# A minibinder against the SIS domain of glutamine--fructose-6-phosphate aminotransferase

Target sequence: IIKSVQEADRLYILAAGTSYHAGFAAKTMIEKLTDTPVELGVSSEWGYNMPLLSKKPMFILLSQSGETADSRQVLVKANEMGIPSLTITNVPGSTLSREATYTMLIHAGPEIAVASTKAYTAQVATLAFLAKAVGEANGK

Starting binder sequence: QEIEYSPKEKAVLRYVADEGAEKLEELYEEAEEEGMSDEEFIERFVDMMLDILDEAEVKFGANRLNQ

Here is the predicted structure of the unmutated complex.
Amino acid sequence: IIKSVQEADRLYILAAGTSYHAGFAAKTMIEKLTDTPVELGVSSEWGYNMPLLSKKPMFILLSQSGETADSRQVLVKANEMGIPSLTITNVPGSTLSREATYTMLIHAGPEIAVASTKAYTAQVATLAFLAKAVGEANGK
Amino acid sequence: QEIEYSPKEKAVLRYVADEGAEKLEELYEEAEEEGMSDEEFIERFVDMMLDILDEAEVKFGANRLNQ
Repeated sequence: IIKSVQEADRLYILAAGTSYHAGFAAKTMIEKLTDTPVELGVSSEWGYNMPLLSKKPMFILLSQSGETADSRQVLVKANEMGIPSLTITNVPGSTLSREATYTMLIHAGPEIAVASTKAYTAQVATLAFLAKAVGEANGK
Repeated sequence: QEIEYSPKEKAVLRYVADEGAEKLEELYEEAEEEGMSDEEFIERFVDMMLDILDEAEVKFGANRLNQ
């Protein structure tokens, strides 16, 4: 996964529902730690209107359930185009996890619940952790 | 394709998520009292999460000062 992120010239973070703050925080952290440009999108918009993609894109899908239908529409298109993807989810074996190139499960502990504050901070923590690992691989 | 974590990595992730949730609740209360803008909120949240991550790495990796 680290090499895939390093090879991407732009990351595309897809967040569903009320996760805008988590997505924007993640964008800020990744750009700070990796110097890789990040574009943040809302699943309901990108399902209809995919952005113009960079030459070496990679998608990151934030979905606690792993079953967000609008995000799956984007993932199906990405897979048809051969674009690598990462799903960050709480549910092993979910649709988005099975169909993505990579899956990172959130490991926030047993008290995590759907749409909770802890679920959303766990997504951000997972992305911060990845971004730091990529930054270290880049020599930071 | 599922990424595997080491025991230290799992501990870091759990610590950051737990501490982040507690401090985020405090940040929401402060934002409500002060009428904080979304931009200010995100800036404060990012700084908070990065500080917690730094703490976790010291906590779990500093048993013997960068063993």

The target is the SIS domain of glutamine--fructose-6-phosphate aminotransferase [isomerizing] from Streptococcus agalactiae serotype III. The site spans a strand around target Met104, the loop after it, and helical surfaces around target Ala25 and Ala125. The 67-residue binder meets it with an N-terminal loop and two helices. All structures and outcomes here are computed predictions, and none comes from an experiment.

## The N-terminal loop and helix 1

Step 1 combines Y5I in the binder's loop with A17D, G20Q and Y28V in helix 1, and underperforms the starting design badly in silico. No reliable pose emerges. Binder Ala17 normally sits against target Ala108 and Ala122, so burying a charged aspartate there is a plausible cause, though the swaps are not separated.

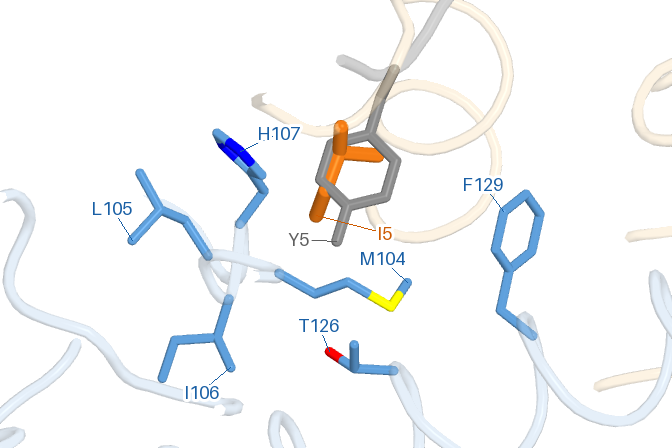
Y5I overlaid on the earlier pose, with the old side chain gray, the new one orange, and target residues including Met104, His107 and Phe129 blue. Throughout, dashed lines are the polar contacts of just the one model drawn; the description keeps to bonds found in a majority of the models.

Step 2 tries Y5I alone and comes out about level with the start. Binder Tyr5 touches target Met104, His107 and Phe129 and hydrogen-bonds to the Leu105 backbone. Isoleucine keeps only His107, while binder Ile3 picks up target Tyr102. This tolerance suggests that the drop in step 1 involves the other swaps.

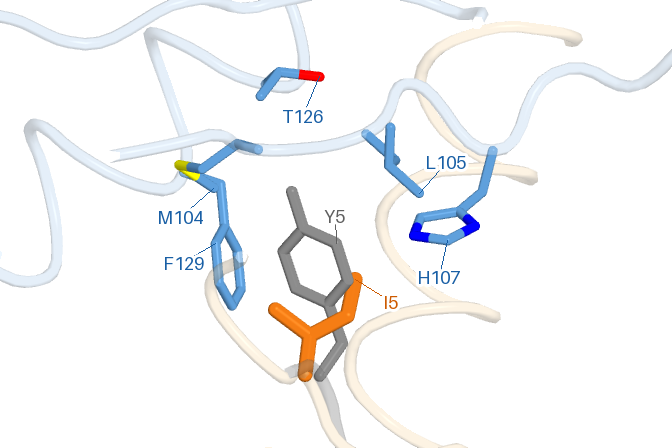
Y5I beside target Met104, Leu105, His107 and Phe129.

Step 3, D18N in helix 1, also leaves predicted binding about unchanged. Binder Asp18 forms a salt bridge with target Lys118 but lies near the like-charged Glu111. Neutral asparagine holds no steady contact, so the lost attraction and relieved repulsion may cancel.

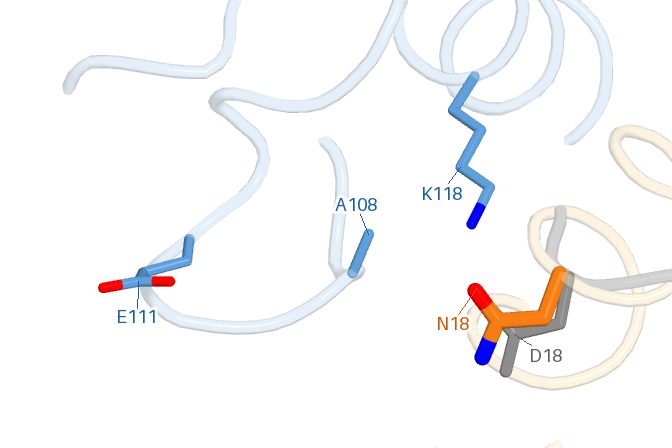
D18N near target Ala108, Glu111 and Lys118.

Step 4 pairs Y5G with L13M and gives a far poorer predicted binder that cannot be placed with confidence. Binder Tyr5 and Leu13 both rest on target Phe129 in the starting design, which remains the incumbent. Removing one side chain and making the other more flexible may undo that shared patch.

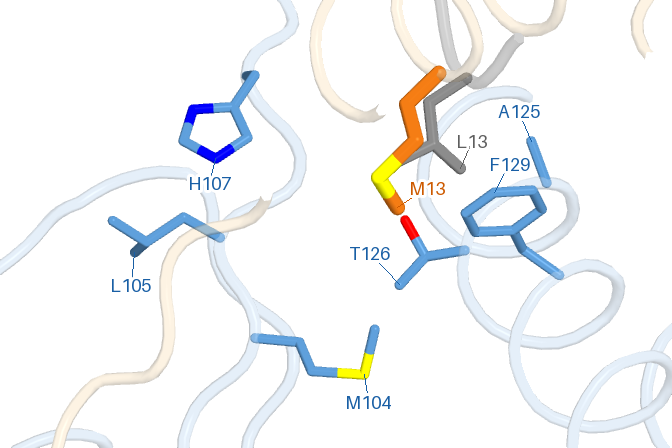
L13M among target His107, Ala125, Thr126 and Phe129.

## Helix 2 and the neighbouring binder surface

With I42L in helix 2, step 5 outperforms the incumbent in silico. Binder Ile42 lies against target His21 and Phe24, whereas leucine contacts target Phe24 and Ala25. Target Thr121 also trades binder Phe45 for Met49. Moving the side-chain branch outward may improve the fit, and leucine generally suits helices. Leu42 is carried forward.

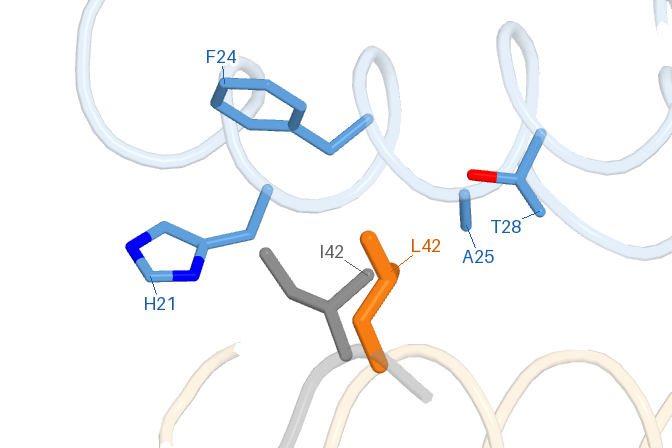
I42L beside target His21, Phe24, Ala25 and Thr28.

Step 6 introduces L13Y and V46N, and the result is a much poorer predicted binder with no dependable pose. In the incumbent, binder Leu13 covers target Ala125 and Phe129, and binder Val46 nestles among target Ala25, Thr28 and Met29. Tyrosine may crowd the first patch, while asparagine would bring a polar amide into the largely nonpolar second.

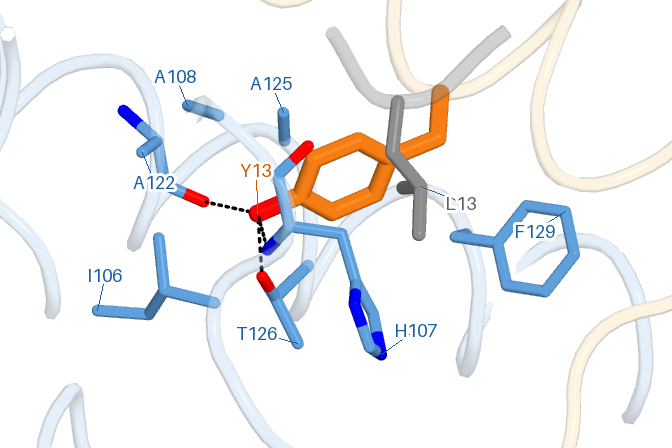
L13Y with target His107, Ala122, Ala125 and Phe129.

Step 7, Y5F with L50V, underperforms in silico. Binder Phe5 retains the ring's packing but loses the hydrogen bond to target Leu105, and binder Val50 in helix 2 still reaches target Met29. Since Y5I gives up the same bond without evident cost, suspicion leans toward the shorter, less helix-friendly valine, although the contacts do not settle it.

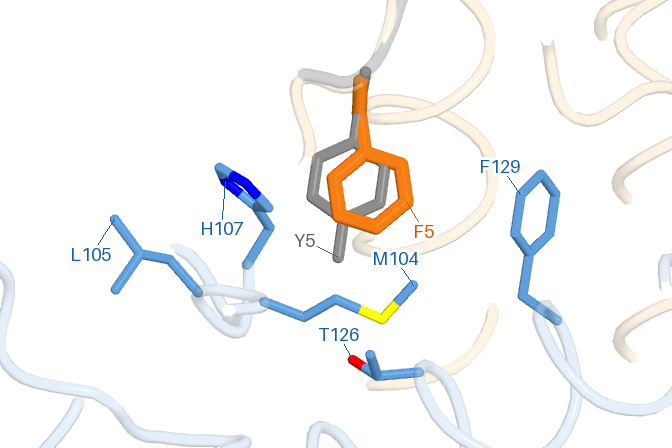
Y5F beside target Met104, Leu105, His107 and Phe129.

Step 8 brings D18G, L24F, L50H and L53Q together and underperforms by a wide margin in silico, leaving no trustworthy pose. In the incumbent, binder Asp18 only grazes the target and binder Leu24 meets target Tyr120. Binder Leu50 covers target Met29, and binder Leu53 covers target Ala128, Phe129 and Lys132. Polar replacements for those two leucines probably weaken the hydrophobic face, and glycine may loosen helix 1.

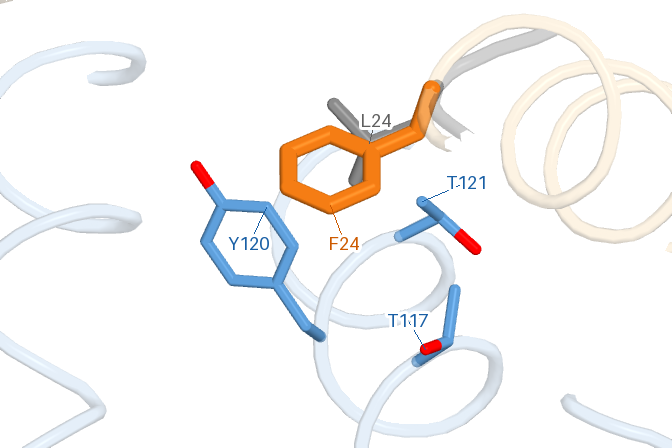
L24F overlaid on the earlier pose, near target Thr117, Tyr120 and Thr121.

Step 9 makes the swaps D18A, E25K, F45T and N63T, and roughly matches the incumbent in silico. Binder positions 18, 25 and 63 have at most glancing contact before or after. Binder Phe45 lies on target Ala25, Tyr120 and Val124, while threonine merely brushes Tyr120. New contacts may compensate: binder Arg14 makes a backbone hydrogen bond with target His107, and binder Leu24 reaches target Thr117.

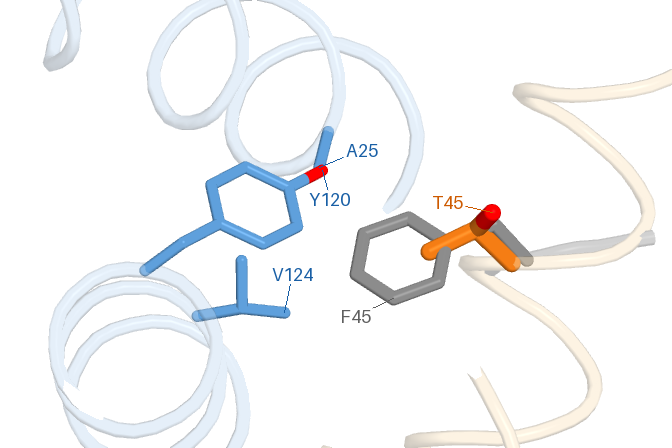
F45T facing target Ala25, Tyr120 and Val124.

## Contacts along the target's strand and loop

Step 10, E22I, makes no appreciable difference to predicted binding. Neither side chain at this helix 1 position engages the target steadily, so the added hydrophobic surface apparently has nothing to cover.

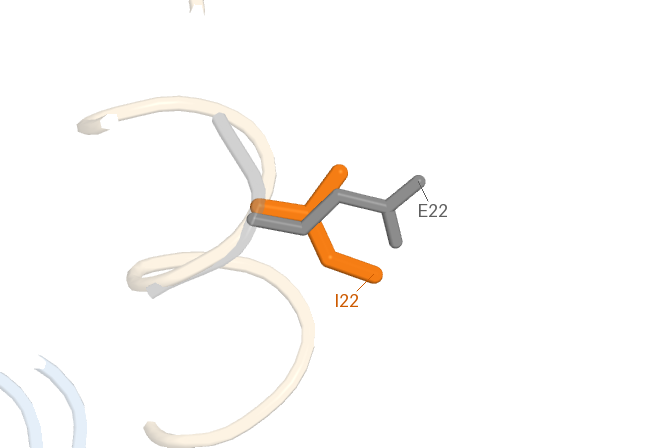
E22I, with no target residue close enough to draw.

Step 11 combines E2I, K10I, R14I and E26R and yields a better predicted binder. In the loop, binder Glu2 touches only target Leu105, while isoleucine adds Pro92 and Thr103. In helix 1, binder Ile10 settles on target His107, which lysine only skims, and position 14 shifts from target Gly109 and Pro110 to His107 and Ala108. Binder position 26 stays out of contact. Replacing charges with compact nonpolar groups plausibly improves packing along this stretch, but no single swap can claim the gain. All four enter the incumbent.

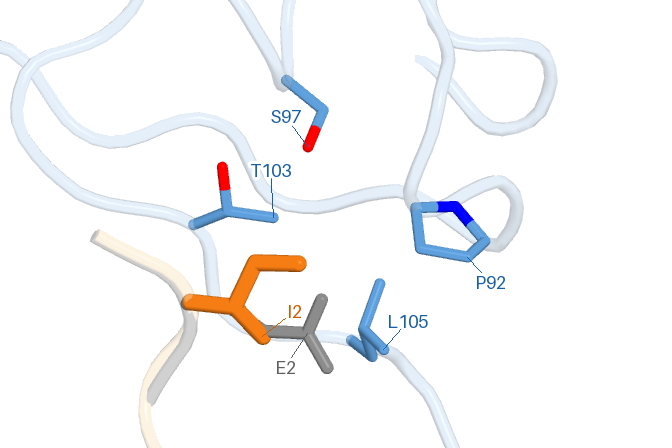
E2I near target Pro92, Ser97, Thr103 and Leu105.

Step 12, carrying I2T, I3T, L24F and L42V, is a poorer predicted binder. Binder Thr2 loses target Pro92, and binder Thr3 loses target Ile1 while keeping its backbone pairing with target Thr103 and adding a hydrogen bond there. Binder Val42 gives up target Ala25, whereas binder Phe24 adds target Thr117. The lost nonpolar packing may outweigh these additions.

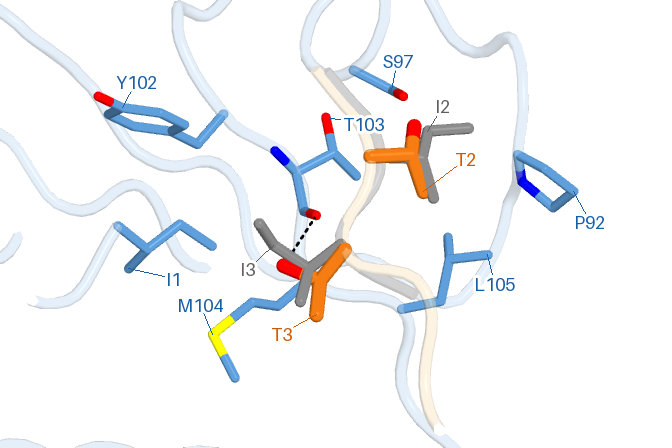
I3T and I2T along target Ile1, Pro92, Thr103, Met104 and Leu105.

## Helix 2 and the edges of the interface

Step 13 tests F45L with D54P and falls far below the incumbent in silico. Binder Leu45 keeps target Ala25 and Tyr120 but loses Val124, and proline removes binder Asp54's salt bridge to target Lys132. Because step 9 tolerates a greater loss of packing at position 45, proline is the likelier culprit, particularly as it can also distort helix 2.

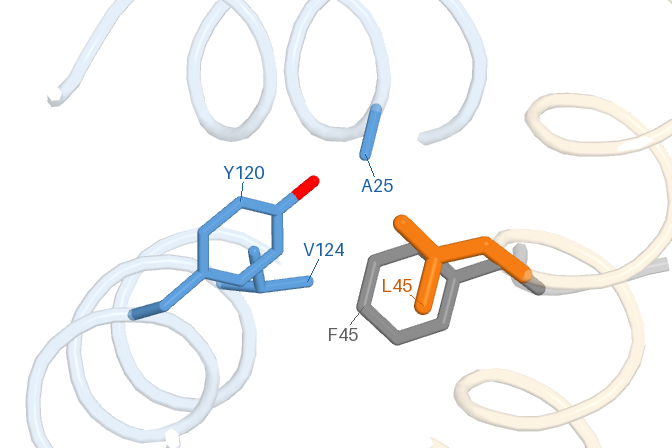
F45L facing target Ala25, Tyr120 and Val124.

In step 14, I10Y and L53V produce a far poorer predicted binder whose placement is uncertain. Valine may be too short to fill binder Leu53's place against target Ala128, Phe129 and Lys132. Alternatively, tyrosine may be too bulky where binder Ile10 meets target His107.

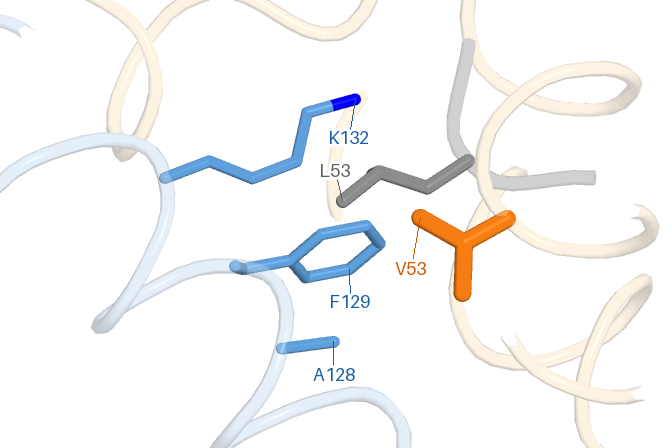
L53V beside target Ala128, Phe129 and Lys132.

Step 15, M49S plus L53Y, underperforms heavily in silico, again without a reliable pose. Binder Met49 spans target Thr121, Val124 and Ala125, a surface that a small polar serine is unlikely to cover. One turn along the helix, tyrosine may overfill the space that binder Leu53 occupies.

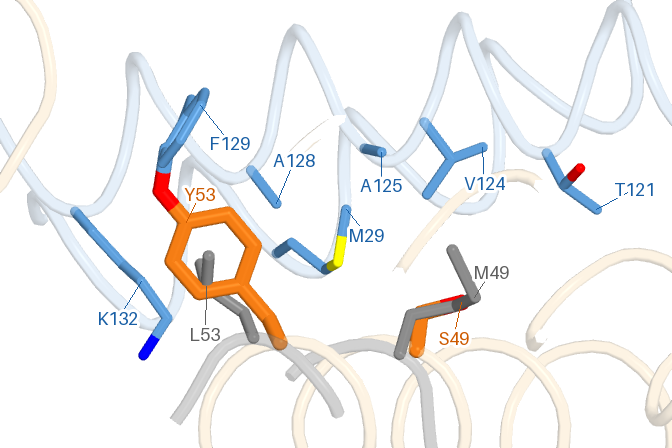
L53Y and M49S near target Val124, Ala125, Ala128, Phe129 and Lys132.

Step 16 makes the single swap E57L and ties, approximately, with the incumbent in silico. Binder Glu57 in helix 2 forms a salt bridge with target Lys132 but sits near the negative Glu136. Leucine keeps the packing against Lys132 and sheds both charge interactions, which may offset each other. The swap is not kept.

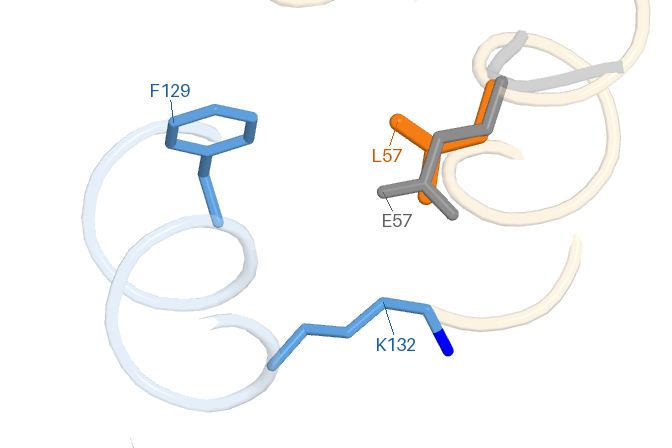
E57L beside target Phe129 and Lys132.

Step 17 joins E57L to R64P and outperforms the incumbent in silico. Binder Leu57 again leans on target Lys132. In the C-terminal loop, binder Arg64 has no lasting contact, but proline lies against target Phe129, Lys132, Ala133 and Glu136. Binder Val12 and Leu65 also reach target Phe129, and Leu65 meets target Ala133. As E57L alone is neutral, the gain points to a rigid proline seating the loop, possibly with help from Leu57. Both swaps are kept.

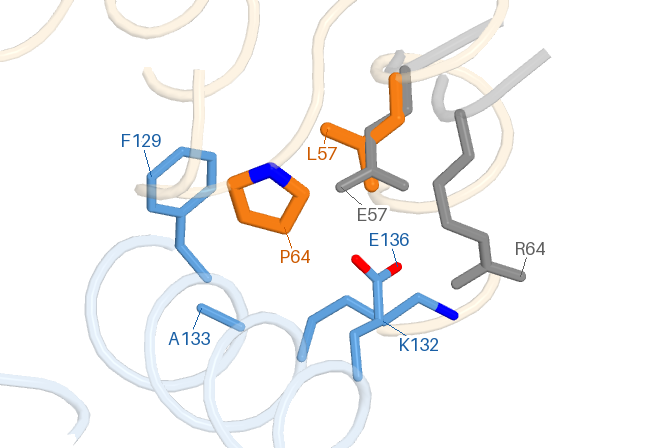
R64P and E57L, with the old binder overlaid on the new pose, near target Phe129, Lys132, Ala133 and Glu136.

Step 18, Y28I in helix 1, is neither a better nor a poorer predicted binder. The position has no steady target contact with either residue. Binder Asp18 loses a hydrogen bond to the target Gly109 backbone at no evident cost, and the incumbent stands.

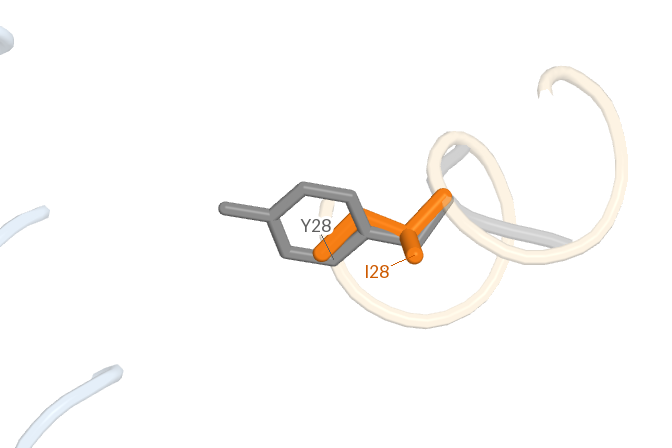
Y28I, with no target residue near enough to show.

## The interface as a whole

The best design comes from step 17 and is a far better predicted binder than the start. It carries E2I, K10I, R14I, E26R, I42L, E57L and R64P.

Final binder sequence: QIIEYSPKEIAVLIYVADEGAEKLERLYEEAEEEGMSDEEFLERFVDMMLDILDEALVKFGANPLNQ

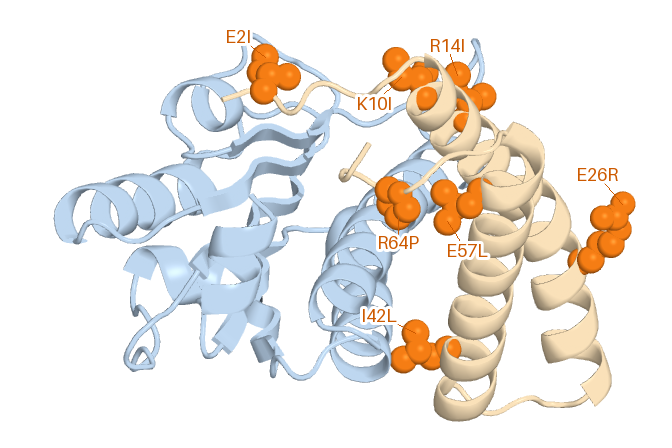
The final complex, with the target pale blue, the binder pale orange, and side chains that differ from the start as orange spheres.

The predictions favor a broad nonpolar face with a loop seated at each end. At the N-terminus, that means backbone pairing with target Thr103 and isoleucines at binder positions 2 and 3. Along helix 1, the favored design sets Ile10, Leu13 and Ile14 around target His107, and the small Ala17 against target Ala108 and Ala122. Binder position 5 accepts tyrosine or isoleucine.

On helix 2, the predictions favor leucine at 42 against target Phe24 and Ala25, hydrophobic Val46, Met49, Leu50 and Leu53 across the target's helices, and Asp54 opposite target Lys132. Beyond them, binder Pro64, tested alongside Leu57, brings the C-terminal loop onto target Phe129 and Ala133.

Designs with polar or charged residues in these packed positions, a resized side chain at 53, glycine at 5 or proline within helix 2 fare worse in silico, though each of those warnings rests on combined swaps. Little is predicted to come from adding isoleucine at the non-contacting binder positions 22 and 28, or from simply neutralizing a charge that has both an attractive and a repulsive neighbour.